Variants of a minibinder against a STAS/SEC14 domain-containing protein

The target was a STAS/SEC14 domain-containing protein from Betaproteobacteria: MQLQPHGSFEILWRPPVLVVRYEGAWNEQAAMALHAQARLIWQEPIDGAWAMLTDATQWEGATPEAFDRWWDFFADAVRHGMVAVTDVLPSHFHEVLVKDLAVRAGQLARHKTSPDLAEAWEWLGAQGFTPDPEAEPQRRLTLPARPALDQS

The starting binder was: SVAGRDLGADVFAARTRAQLEQIFAEFLDALEADARSGDPRLRRRGREDVRLLKRYERLTLAYHDALQRQ

Here is the predicted structure of the unmutated complex.
Amino acid sequence: MQLQPHGSFEILWRPPVLVVRYEGAWNEQAAMALHAQARLIWQEPIDGAWAMLTDATQWEGATPEAFDRWWDFFADAVRHGMVAVTDVLPSHFHEVLVKDLAVRAGQLARHKTSPDLAEAWEWLGAQGFTPDPEAEPQRRLTLPARPALDQS
Amino acid sequence: SVAGRDLGADVFAARTRAQLEQIFAEFLDALEADARSGDPRLRRRGREDVRLLKRYERLTLAYHDALQRQ
């Protein structure tokens, strides 16, 4: 094996919302790992429509190949009942970087880029997706961080 | 987009290190103009965008170089 996952994630299943937290700079292997872990959430059919919260506040970017594999994950979520998604990005630069991807995502699901997590949750609630605030997540799946390839 | 270009889409389509370097150079030139703006808000955002672009370029080229060492 020549390349390992770079970047990390946490998946929290808080029905009817899948929370995905991204951290660091991502390669293709991290995106494939994300998709493999996310399939565990919908390996048994989810009853009804659900939504995704993309917490990218600690995300530093991704290689082109990682975006392709992330799209495989996103399209798979839509096939399994995801109908609304909001993301929180760390900067204006990152909003520019993913602009085309956001337009594509909006063709498959209701989409909003939210300015912070509080507004992201508020928007999801307005779309009809509010987890029980007293419940623990039903599932928690992670890929731990690896050291970044560059040292600033 | 910057200067009427979607630079994110250009990065996603690039196949070679030389293409990536050219795309980053063009994007950097556009953002550095904002970083030298007389408008304090544009200048601050532009400086942050330049810093983030340089970090992203470094990470992107490092991954590209790692793939070439297979």

All structures and outcomes here were computed, and none was measured in an experiment.

The first trial combined V11R in binder helix 1 with D49P in helix 3 and was predicted to diminish binding sharply. V11 had only grazed target P64, but D49 had hydrogen-bonded to target H92 and the backbone of F93. The variant could not be placed reliably. Proline lacks that carboxylate and disrupts helices, making it the likelier culprit, though neither change was tested alone.

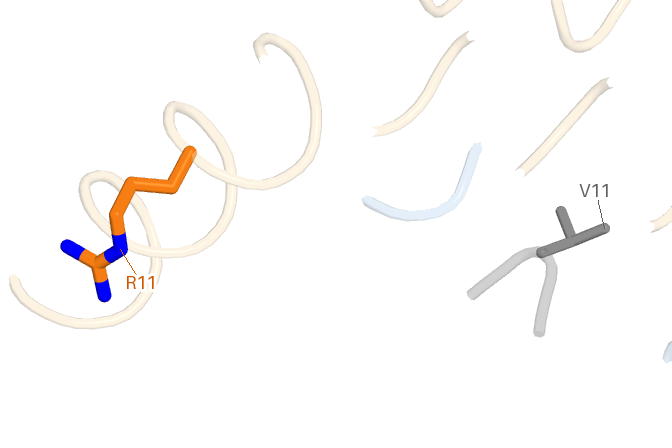
V11R laid onto the earlier pose, old side chain gray and new orange, with no target residue (otherwise blue) near enough to draw. Here and below, any dashes link polar atoms that lie close in one sampled model; the description keeps to bonds found in a majority of the models.

F12Y in helix 1, with Q70M at the C-terminus, was predicted to destabilize the complex severely. F12 had rested against target F67, while Q70 brushed target Q2 and L3. A hydroxyl might suit that aromatic contact poorly, but with the new pose uncertain, the cause stayed open.

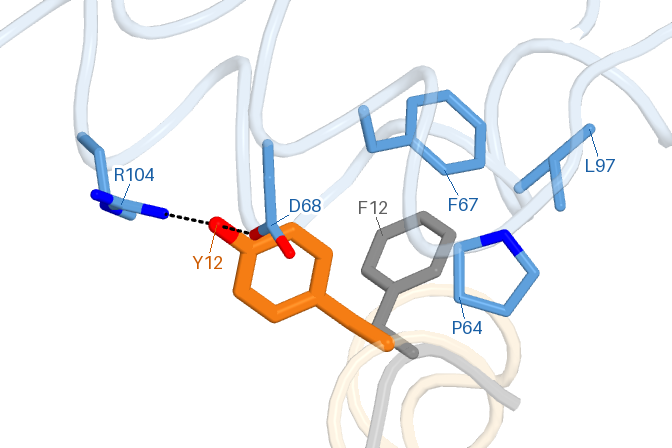
F12Y with target P64, F67, D68, L97 and R104.

Pairing Y56L in helix 3 with Q70S was predicted to diminish binding greatly. Y56 had lain against target G61, A62, F93 and L97 and hydrogen-bonded to the A62 backbone. Leucine offers neither ring nor hydroxyl, a plausible cost, although no dependable pose emerged and the terminal change may have contributed.

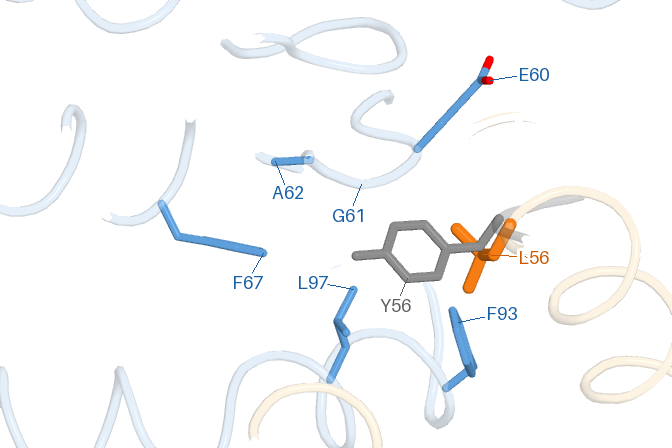
Y56L laid onto the earlier pose, with target E60, G61, A62, F67, F93 and L97.

Q70Y alone was predicted to destabilize the complex. The binder's placement became uncertain, which the glutamine's marginal contacts did not explain.

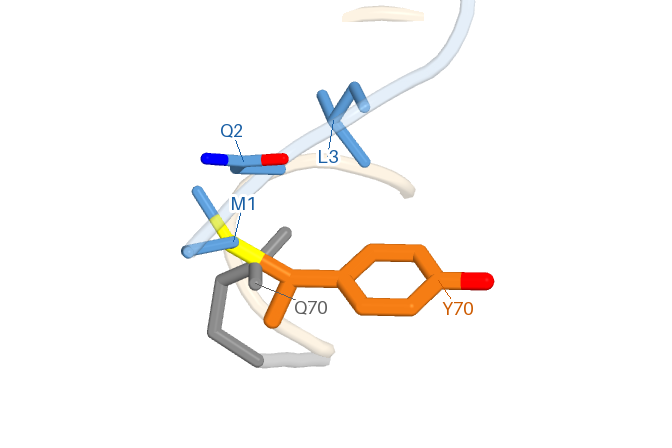
Q70Y with target M1, Q2 and L3.

Together, R45Q and Y63H in helix 3 were predicted to diminish binding. R45 had leaned on target H92. Y63 had nestled among target H6, A25, N27, T63 and L149, hydrogen-bonding to the A25 backbone. Shorter side chains may have surrendered these contacts, but there was no trustworthy pose to check. The starting binder remained the working design.

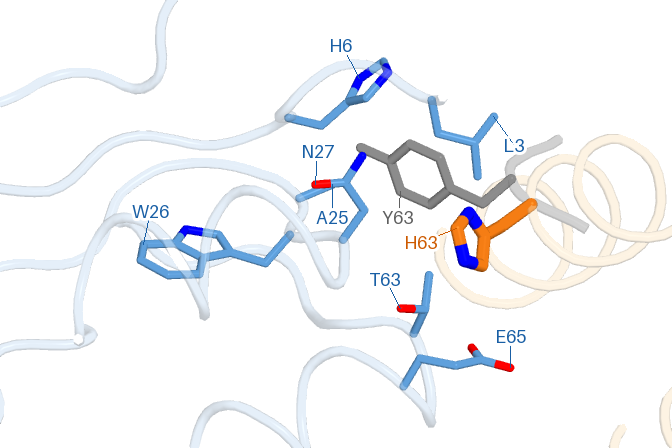
Y63H with target L3, H6, A25, W26, N27, T63 and E65.

Y63H returned alongside D6S, in the N-terminal loop, and this pair was predicted to boost binding. D6 had sat near the like-charged target D100, whereas neutral S6 lightly touched target L97 and D100. H63 kept only target T63, and binder F12 gained target P64. Relief of charge repulsion seemed the likeliest reason, though D6S was never isolated. Both changes entered the working design.

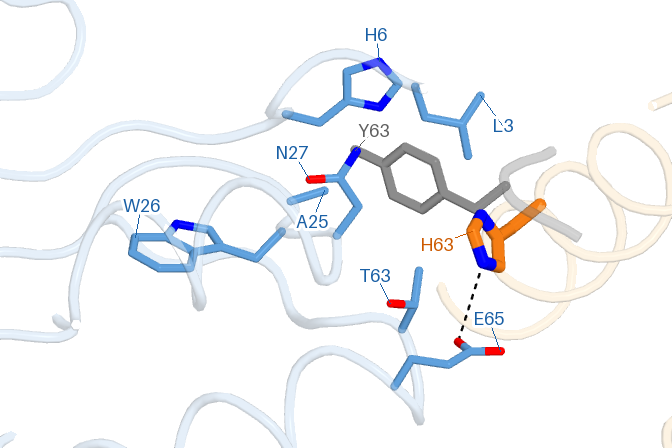
Y63H beside target L3, H6, A25, W26, N27, T63 and E65.

L31W, in helix 2, was predicted to stabilize the complex substantially. The leucine had made no consistent contact, but tryptophan reached target F93 and V96, presumably covering more of that hydrophobic surface. Elsewhere, binder S6 met target K99 and hydrogen-bonded to the D100 backbone, and binder L7 formed a main-chain hydrogen bond with target V96. W31 was carried forward.

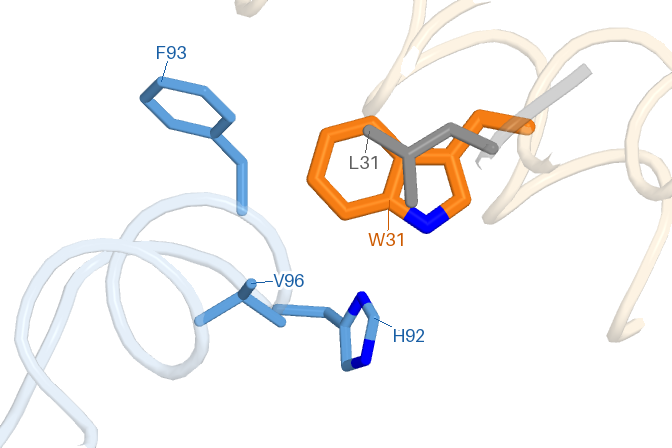
L31W with target H92, F93 and V96.

The next trial, D49H with L67Q in helix 3, was predicted to diminish binding steeply. L67 had merely skimmed target E65, while D49 held its hydrogen bonds to target H92 and the F93 backbone. No reliable pose resulted. As with proline, losing a compact hydrogen-bond acceptor was the natural suspect, though again a second change came with it.

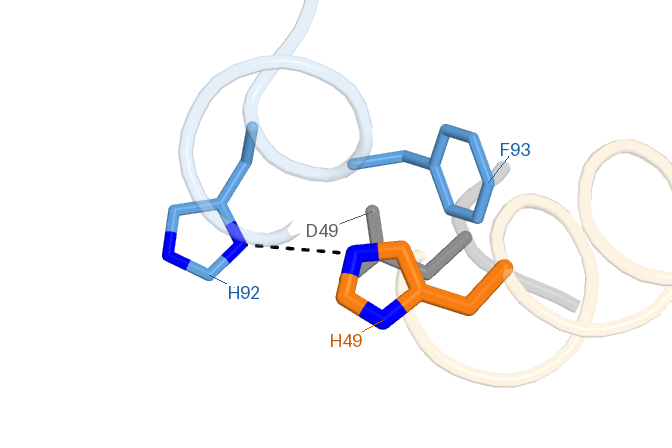
D49H with target H92 and F93.

G8F in helix 1 and L52I in helix 3 were jointly predicted to destabilize the complex greatly. G8 had shared a main-chain hydrogen bond with target L97, and L52 had touched target F93. So close a backbone approach may leave no room for a ring, and branched isoleucine might also fit poorly, but the pose was too uncertain to tell.

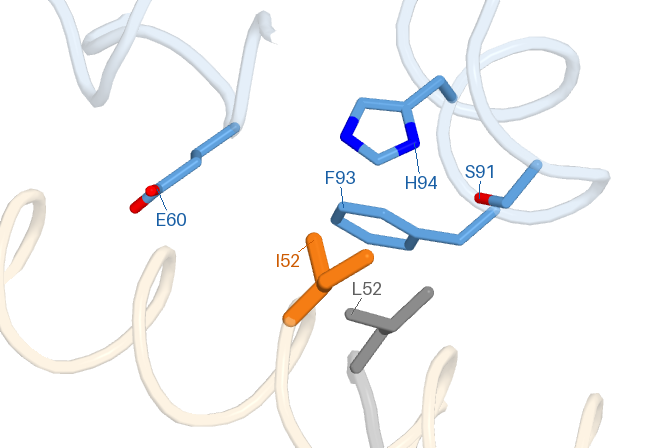
L52I with target E60, S91, F93 and H94.

L53A, in helix 3, left predicted binding about the same. Alanine still touched target F93, suggesting that leucine's bulk was dispensable, although binder R55 lost its salt bridge to target E60. The working design kept L53.

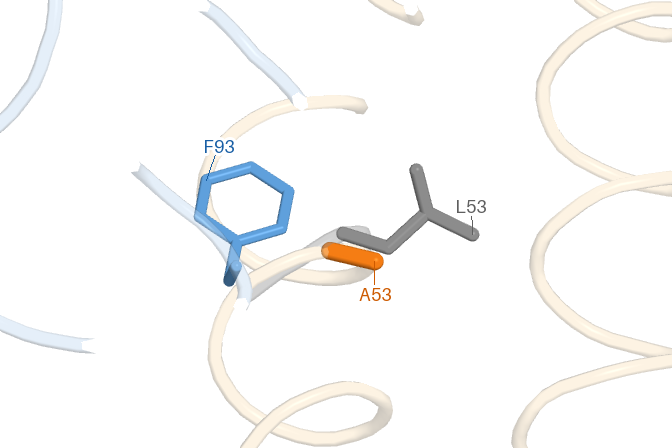
L53A with target F93.

Combining G8V with H63R was predicted to diminish binding heavily. V8 pressed against target F67 and L97 in place of glycine's backbone hydrogen bond. H63 had by now been hydrogen-bonding to target E65, and R63 formed salt bridges with target E28 and E65. However, the binder shifted, and its S6 traded packing against target K99 and D100, and the bond to the D100 backbone, for a bond to that side chain. Added bulk at position 8 may have forced the move, outweighing the new charge pairs.

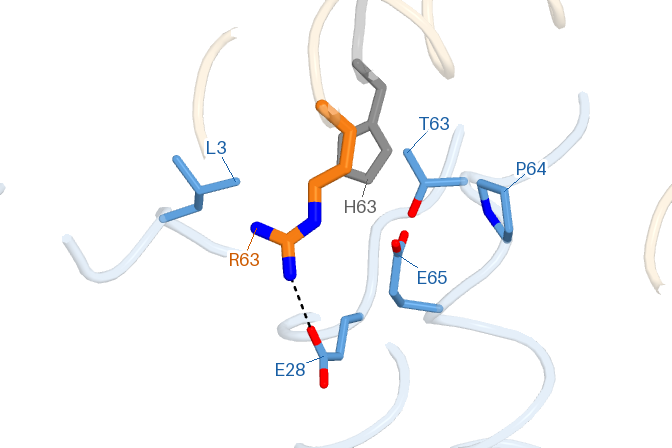
H63R with target L3, E28, T63, P64 and E65.

With W31F and L52H, the predicted stability of the complex was essentially unchanged. F31 retained target F93 and V96, so a smaller aromatic ring apparently sufficed. H52 kept target F93 and added H94, and binder S6 gained a hydrogen bond to the target L97 backbone. Neither change was adopted.

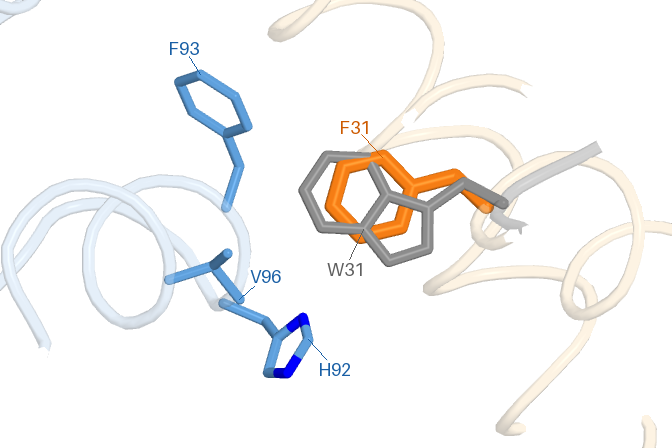
W31F with target H92, F93 and V96.

S6W plus L53W was predicted to destabilize the complex severely. W6 gave up serine's hold on target K99 and D100 and only brushed target P64 and L97, while W53 stayed against target F93. The pose moved, and binder L7 lost its packing with target F93 and V96 and its backbone bond to V96. Either tryptophan could have crowded the interface.

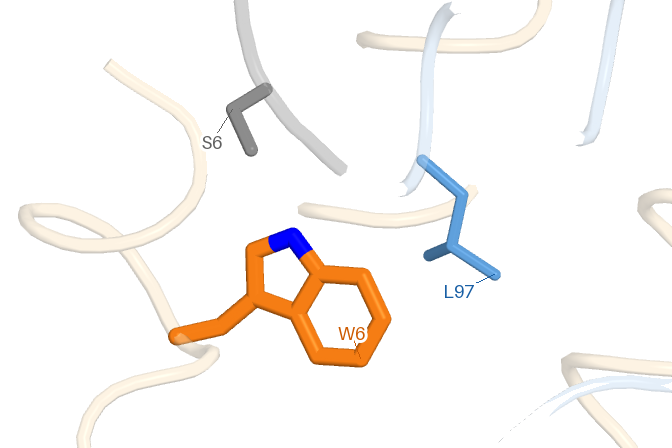
S6W with target L97, the old binder laid onto the new pose.

F12R, together with L59R in helix 3, was predicted to boost binding. F12 had been lying against target P64 and D68; R12 kept both, reached target E65 and formed a salt bridge with D68. L59 had no lasting contact at this stage, whereas R59 paired with target E60, taking over from binder R55. Positive charge probably suited this acidic stretch, though the credit could not be divided. Both arginines joined the working design.

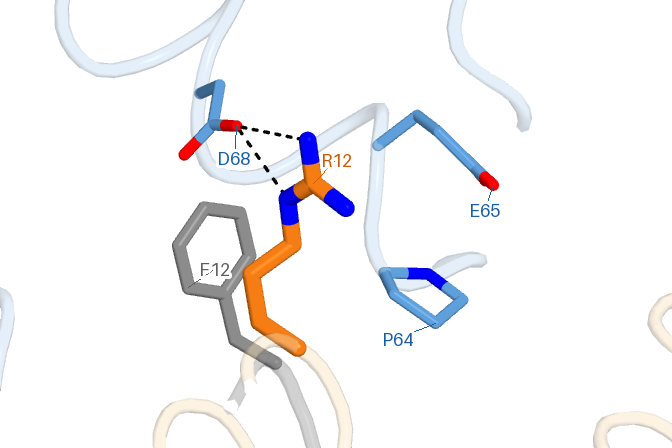
F12R with target P64, E65 and D68.

L53H made little difference to predicted binding. Histidine met target F93 as leucine had, while binder L52 picked up target H94 and binder R59 touched target A25. The position again looked tolerant, and L53 stayed.

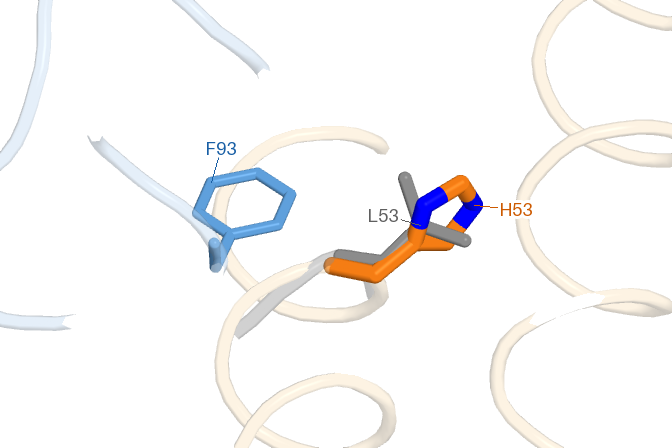
L53H with target F93.

After R12I, the complex was predicted to be about as stable as before. Isoleucine lost the salt bridge to target D68 but sat against target P64 and F67. Hydrophobic packing may have compensated, or the bridge may have mattered little. R12 was retained.

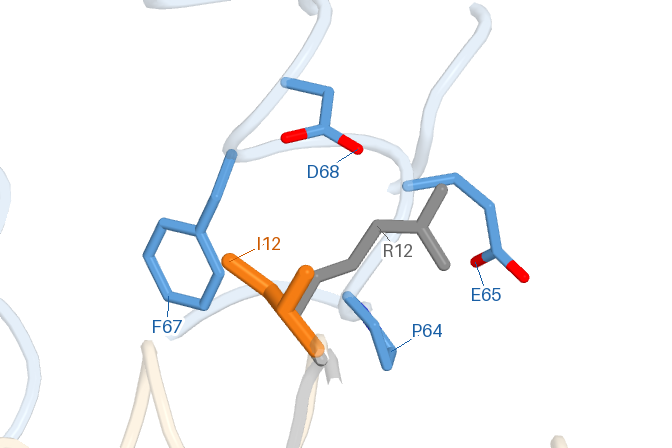
R12I with target P64, E65, F67 and D68.

R12Q with L52Y was predicted to leave binding roughly level. Q12 touched target P64 and hydrogen-bonded to D68, Y52 spread across target S91, F93 and H94, and binder R59 gained target A25. A charge at position 12 again seemed unnecessary, and neither change was kept.

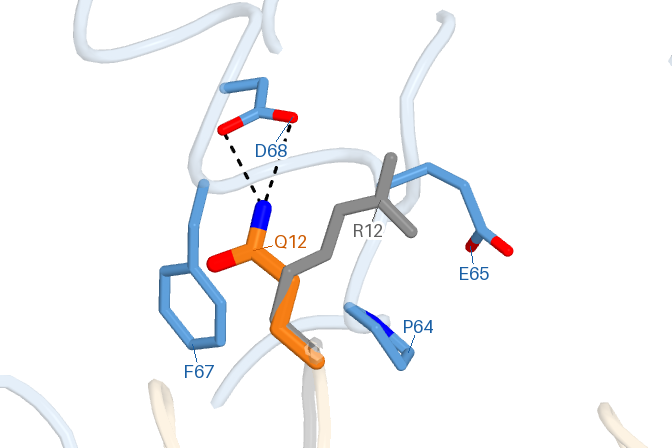
R12Q with target P64, E65, F67 and D68.

The best design overall carried D6S, F12R, L31W, L59R and Y63H, which together were predicted to boost binding greatly over the start, with a confidently modelled interface. Its sequence was: SVAGRSLGADVRAARTRAQLEQIFAEFLDAWEADARSGDPRLRRRGREDVRLLKRYERRTLAHHDALQRQ

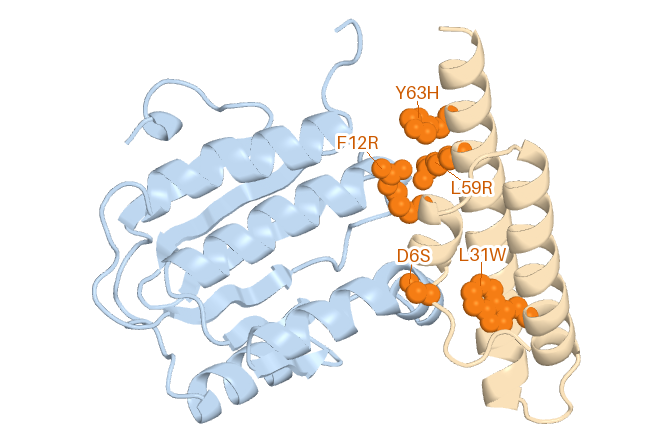
The final complex, target pale blue and binder pale orange, with side chains that differ from the start as orange spheres.

The predictions favored a binder that covered the target's hydrophobic F93, V96 and L97, using L7, F27, Y56 and an aromatic ring at position 31, where tryptophan gave the one gain traced to a single change. They also favored a close backbone approach to target V96 through D100, apparently best served by a small neutral residue at binder position 6 and glycine at 8. Binder D49 and Y56 looked worth preserving for their hydrogen bonds to the target backbone, though that evidence came from paired changes. Along the target's acidic E60 to D68 stretch, arginines at binder positions 59 and 12 were favored together, but 12 also accepted isoleucine or glutamine, and histidine served at 63. Binder position 52 tolerated histidine or tyrosine, and 53 alanine or histidine. The predictions argued against an acid facing target D100, bulk at binder positions 6 and 8, proline within helix 3, and assuming that the lightly engaged binder Q70 was free to change.